# Designing a minibinder against the YadA C-terminal domain

The target is a YadA C-terminal domain-containing protein from Histophilus somni.

Target sequence: MVNKNYVDGRNNELRTQLNNTDRNLRAGIAGANAAAGLTSVSMPGKSMLAISAAGYGGENAMAIGYSRMSDNGKIMLKFQGNRNSQGKMAGSVSIGYQW

Starting binder: SEILDFAREILRKAERIEKIVERNPDELVAFEIIQIGDDVDVYVPKDATDEQKRVAREIAEAVRA

Here is the predicted structure of the unmutated complex.
């Protein structure tokens, strides 16, 4: 036997969970956009510290990145971290080769 | 400030990562390390050697710390 109050309670919990997930995902997208906006070092032997901000769907984020290019210009290391309006953090590291 | 503290954290991790790279110049491959919250994922080429994988995991620990 299905109780209406029980079903309504479960539906409200699901709607709350869906809304929370939606905000967290939109904040995550803002973080990814902020990270994508970071500039990278362009000269051999140099380092760059960069900051970027972005918004998505009413959420926002800030990213800070560090990049360094090898003395011969062929290797670049990039590291970034971002923090969004839902209080979540993400980051990434990459090594690239160019010729 | 909060911005300065965050920047210092990023620079501290960058320094640790640079040291790992400098100590292992022959074991580097193109890879990506992605952190989301507490989760850190490491993506290396299929043909990476055991040492190249170890270096990538060491860098991942520096990102996590």
């Amino acid at each position: 036997m299905v109780n209406k109050n029980y079903v309504d309670g479960r539906n409200n919990e699901l709607r709350t969970q869906l809304n929370n997930t939606d905000r967290n995902l939109r904040a995550g997208i803002a973080g990814a956009n902020a990270a994508a906006g970071l500039t990278s070092v362009s000269m051999p032997g140099k380092s760059m510290l960069a900051i970027s901000a972005a918004g998505y769907g009413g959420e926002n984020a800030m990213a800070i990145g560090y990049s360094r290019m090898s003395d011969n210009g062929k290797i670049m290391l990039k590291f970034q971290g971002n923090r969004n309006s839902q209080g979540k953090m993400a980051g990434s590291v990459s090594i690239g080769y160019q010729w | 400030s909060e911005i300065l503290d965050f920047a210092r954290e990023i620079l501290r991790k960058a320094e640790r990562i640079e040291k790992i790279v400098e100590r292992n110049p022959d074991e580097l491959v193109a890879f990506e390390i992605i952190q989301i919250g507490d989760d850190v994922d490491v993506y290396v080429p299929k043909d990476a050697t055991d040492e190249q994988k170890r270096v990538a995991r060491e860098i991942a620990e520096a990102v996590r710390a």

All structures and binding effects here are computed, so however plausible, they remain unmeasured predictions.

## The binder's strand and its surroundings

The F6Q/F31M variant is predicted to bind less tightly than the starting design. It removes aromatic rings from the binder's first helix and first strand. Neither design has a reliable pose, so contacts cannot explain the difference.

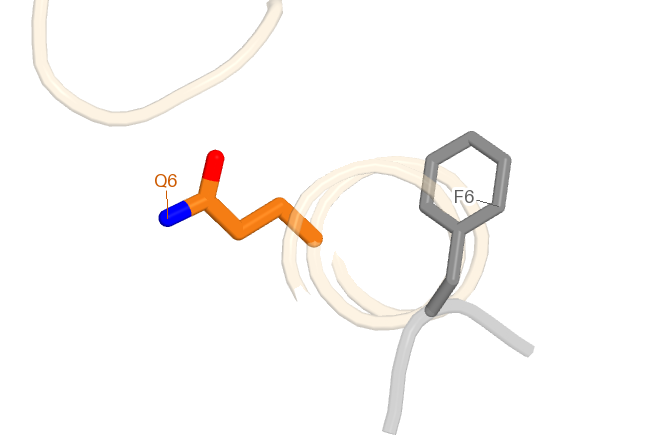
F6Q, with the old binder superposed and no target residue near enough to draw; close-ups show old side chains in gray, new ones in orange and target residues in blue. Each close-up shows one of several predicted models, with close polar atoms joined by dashes; only those that persist from model to model count as bonds in the text.

The A30P/Q35F variant is thought to be better able to bind, and becomes the baseline. A defined pose emerges. Binder Phe35 lies against target Phe79, Ala90, Gly91 and Ser92, and forms a backbone hydrogen bond with Gly91, while Pro30, in a binder loop, grazes target Ile95. Glycine leaves room that a ring can plausibly fill, though either substitution could drive the gain.

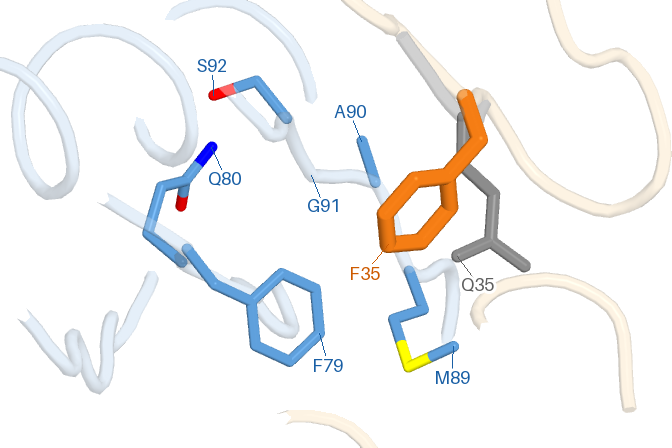
Q35F with target Phe79, Ala90, Gly91 and Ser92.

Introducing L28M/F35M lowers predicted affinity, and the pose becomes uncertain. Leu28, in the binder's loop, has no steady target contact in the baseline, so exchanging the flat Phe35 ring for flexible methionine is the likelier, unproven cause.

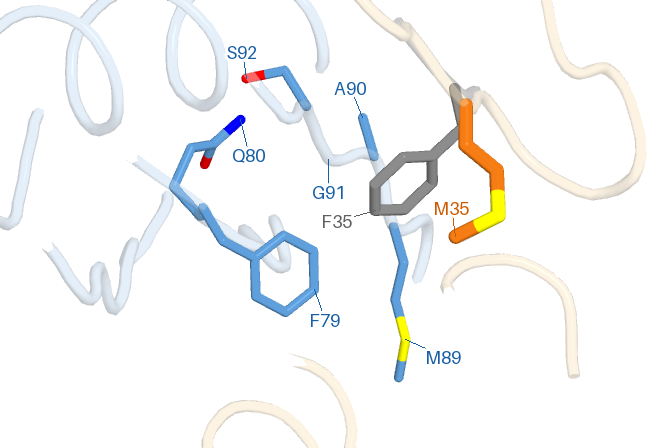
F35M with target Phe79, Ala90, Gly91 and Ser92.

The computed effect of V63L is detrimental. Val63, in the binder's second helix, only brushes target Phe79 and Val93, yet leucine leaves no dependable pose. Its extra bulk may disturb the binder's own packing.

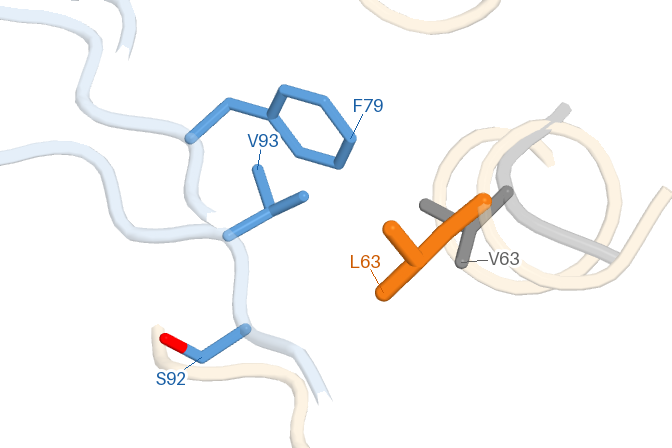
V63L with target Phe79, Ser92 and Val93.

Predicted binding with E18T/V29A roughly holds, and the baseline stays. Glu18, in the binder's first helix, hydrogen-bonds to target Tyr66 and forms a salt bridge with Arg68; threonine merely skims these and Leu77. Binder loop residue 29 grazes target Ile95 either way. The salt bridge seems dispensable here, unless alanine offsets its loss.

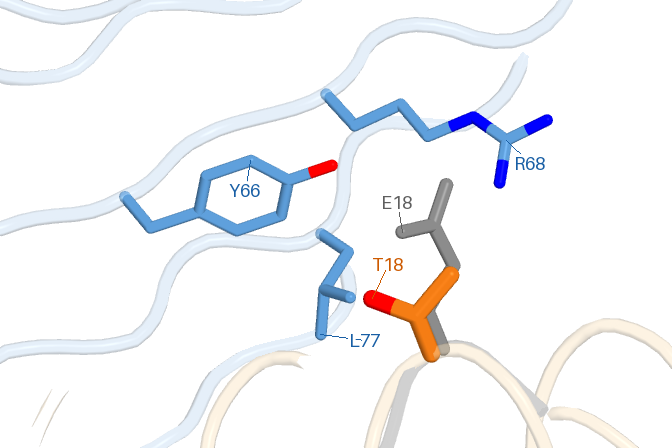
E18T with target Tyr66, Arg68 and Leu77.

With I36V, modelled affinity holds steady, and the substitution is not kept. Both side chains on the binder's strand lightly touch target Met89 and Ala90, suggesting the missing methyl group matters little.

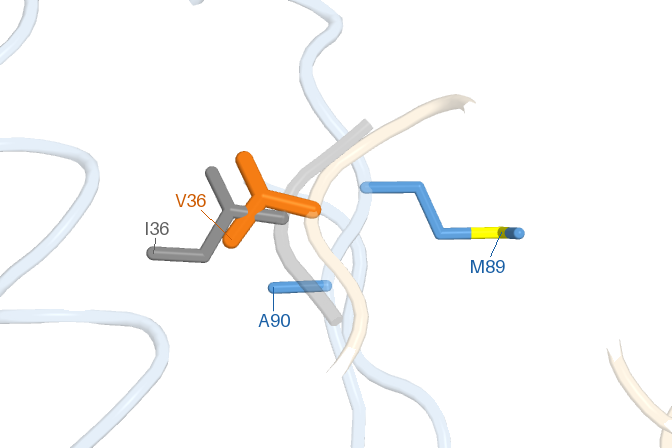
I36V with target Met89 and Ala90.

The F31L/F35Q variant is predicted to bind far less tightly than the baseline, and has no reliable pose. In the baseline, binder Phe31 packs against target Ile95 and pairs with its backbone, while Phe35 covers target Gly91. Polar glutamine probably suits that patch poorly, but both rings go together.

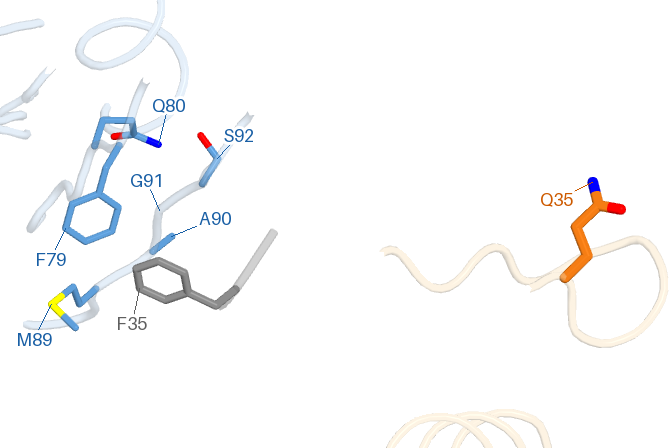
F35Q, superposed on the baseline pose, with target Phe79, Ala90, Gly91 and Ser92.

## The hydrophobic face of the first helix

The I17F/L28V variant is thought to be much less able to bind, with no well-defined pose. Binder Ile17 nestles against target Leu77, Phe79 and Val93, where a ring may be too bulky. Leu28 lacks steady target contact, but valine could still alter the binder's loop.

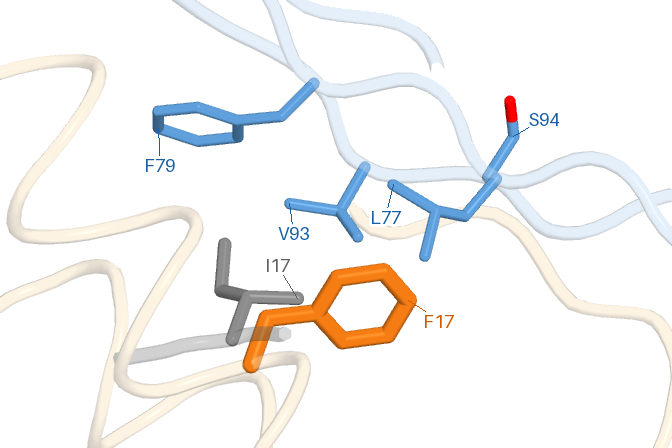
I17F with target Leu77, Phe79 and Val93.

Introducing I10F raises predicted affinity greatly, giving a new baseline. Binder Ile10 contacts target Ile64, Phe79 and Gly81; phenylalanine keeps these and extends to Gly65, Tyr66 and Gln80. The ring likely fills the hollow over the target's glycines, flanked by aromatic neighbours, outweighing the lost contact between binder Ile3 and target Met62.

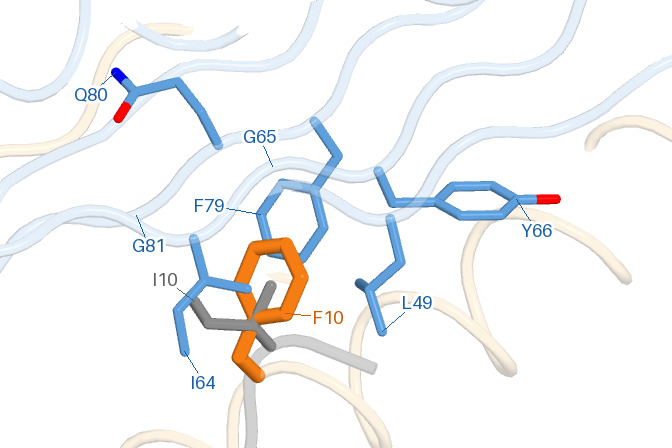
I10F with target Ile64, Gly65, Tyr66, Phe79, Gln80 and Gly81.

## The paired strands

The modelled effect of F31Y is unfavorable. Like phenylalanine, binder Tyr31 packs against target Ile95 and hydrogen-bonds to its backbone. The contacts do not explain the cost of the added hydroxyl.

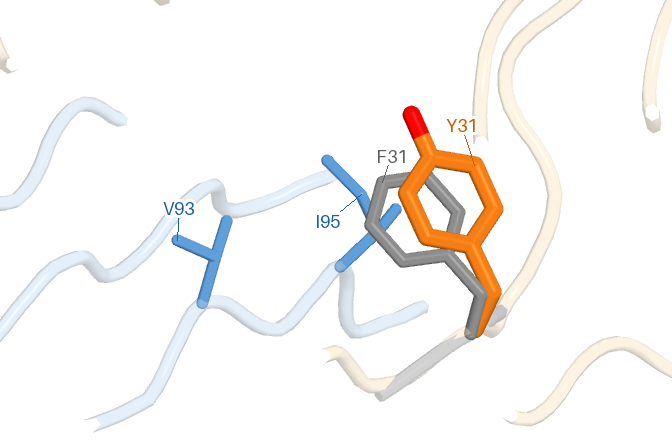
F31Y with target Val93 and Ile95.

Predicted binding with I33G worsens sharply. The backbone bond to target Val93 survives, but the side-chain packing against it disappears. Binder Phe31 gains contact with target Val93 and binder Val63 with target Phe79, while binder Val21 loses target Leu77. Glycine probably leaves a cavity and loosens the strand.

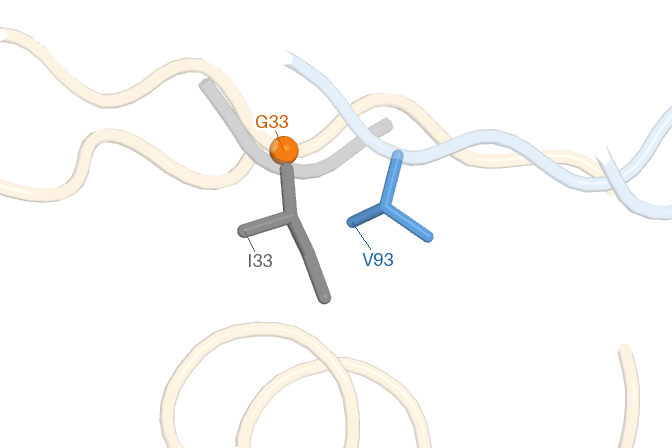
I33G with target Val93.

With F31T, computed affinity rises, and this variant becomes the baseline. Threonine retains both the packing and the backbone bond with target Ile95, and binder Glu2 gains contact with target Arg83. A ring is evidently unnecessary here; threonine's β-branched shape may help by favoring a strand conformation.

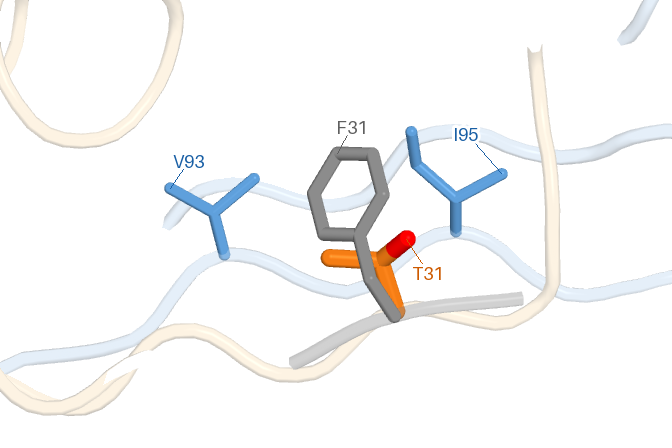
F31T with target Val93 and Ile95.

## Along the first helix and across to the strand

The I3N/E18D variant is predicted to bind more tightly than the baseline, and replaces it. Binder Ile3 has no steady contact, whereas asparagine hydrogen-bonds to target Arg83. The shorter Asp18 keeps the bonds to target Tyr66 and Arg68 and adds packing on Tyr66. Binder Leu28 also gains a hydrogen bond to target Tyr97 through the backbone, and Pro30 rests against that tyrosine. Neither substitution can be credited alone.

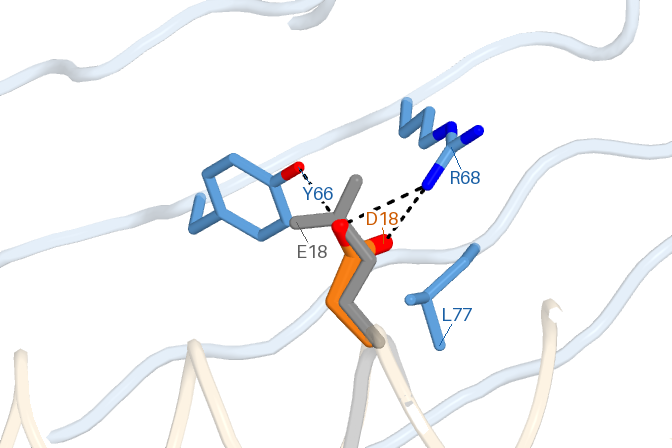
E18D with target Tyr66, Arg68 and Leu77.

The L11Q/F35H variant is thought to be far less able to bind, and its pose is uncertain. Binder Leu11 normally touches target Leu49, and Phe35 covers the patch around target Gly91. Both replacements bring polarity to largely nonpolar contacts, so either could be responsible.

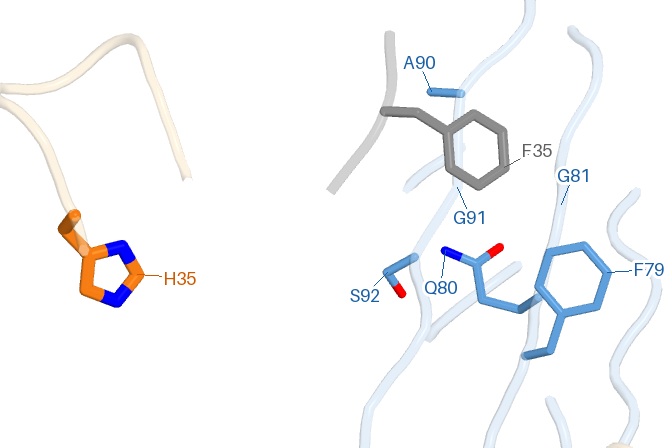
F35H, superposed on the baseline pose, with target Phe79, Ala90, Gly91 and Ser92.

Introducing D18E/L28V lowers predicted affinity substantially. Binder Glu18 keeps the polar bonds to target Tyr66 and Arg68 but loses the packing. Binder residue 28 trades its bond to target Tyr97 for contact with Ile95. Binder Val21 and Ile59 also lose target Leu77 and Val93, respectively. This suggests a wider shift, which cannot be assigned to one substitution.

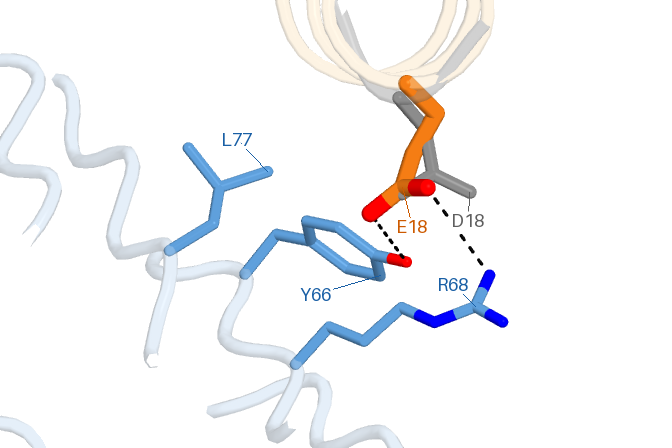
D18E with target Tyr66, Arg68 and Leu77.

The computed effect of E2P is strongly detrimental, leaving no trustworthy pose. Binder Glu2 lies against target Arg83 and forms a salt bridge with it. Proline removes that charge and may also reshape the start of the helix.

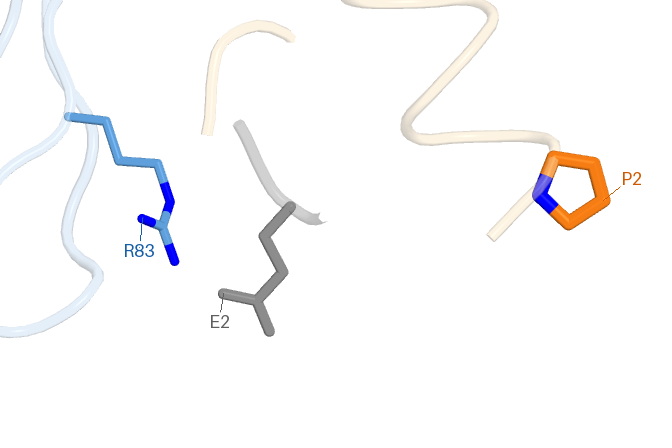
E2P, superposed on the baseline pose, with target Arg83.

Predicted binding with F6E worsens. Binder Phe6 spreads over target Met62, Ile64, Gly81, Asn82, Arg83 and Met89; glutamate offers only a salt bridge to Arg83. Binder Glu2 loses that arginine and Phe10 loses target Gly81, although binder Leu28 gains target Ile75. The new ion pair apparently displaces an existing one while sacrificing broad packing.

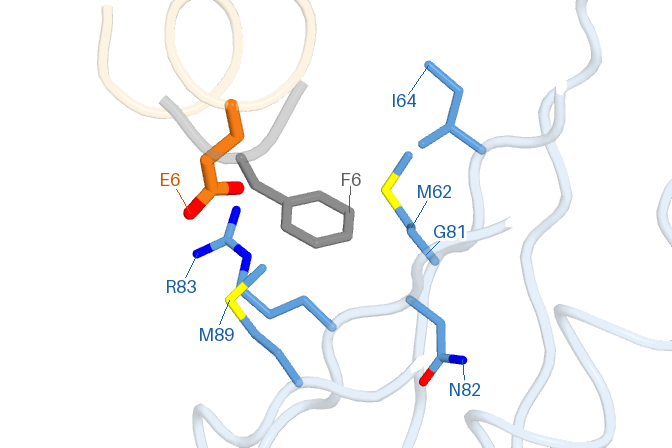
F6E with target Met62, Ile64, Gly81, Asn82, Arg83 and Met89.

## What the target wants

The best design carries I3N/I10F/E18D/A30P/F31T/Q35F. It has a confidently modelled interface and is predicted to bind far better than the start.

Final binder: SENLDFAREFLRKAERIDKIVERNPDELVPTEIIFIGDDVDVYVPKDATDEQKRVAREIAEAVRA

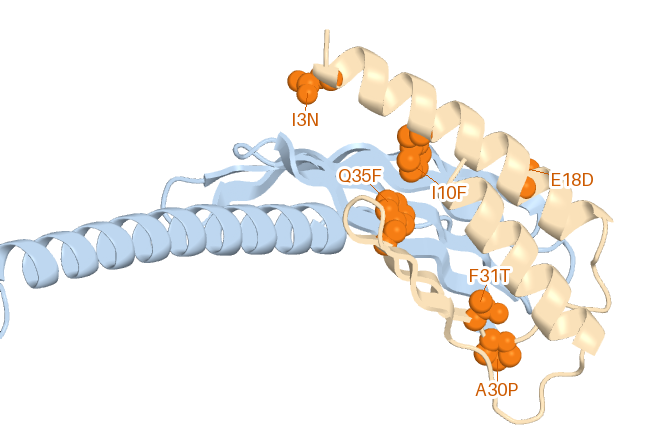
The final complex, with the target pale blue, the binder pale orange and side chains differing from the start as orange spheres.

The predictions favor a binder that pairs a strand with the target's sheet and lays a helix across its face. Binder Thr31, Ile33, Phe35 and Gly37 make backbone bonds to target Ile95, Val93, Gly91 and Met89, respectively. Position 31 does best with compact threonine, and position 33 needs a side chain to cover target Val93.

Phenylalanines at binder positions 6, 10 and 35 fit the shallow surfaces around target Gly65, Gly81 and Gly91, with aliphatic Leu11 and Ile17 alongside. At the edges, binder Glu2 and Asn3 meet target Arg83, while binder Asp18 and Glu22 pair with target Arg68.

The models argue against charge at binder position 6, proline at 2, tyrosine at 31, glycine at 33 and leucine at 63. Paired substitutions also caution, less conclusively, against replacing Phe35, enlarging Ile17, making position 11 polar or putting valine at 28.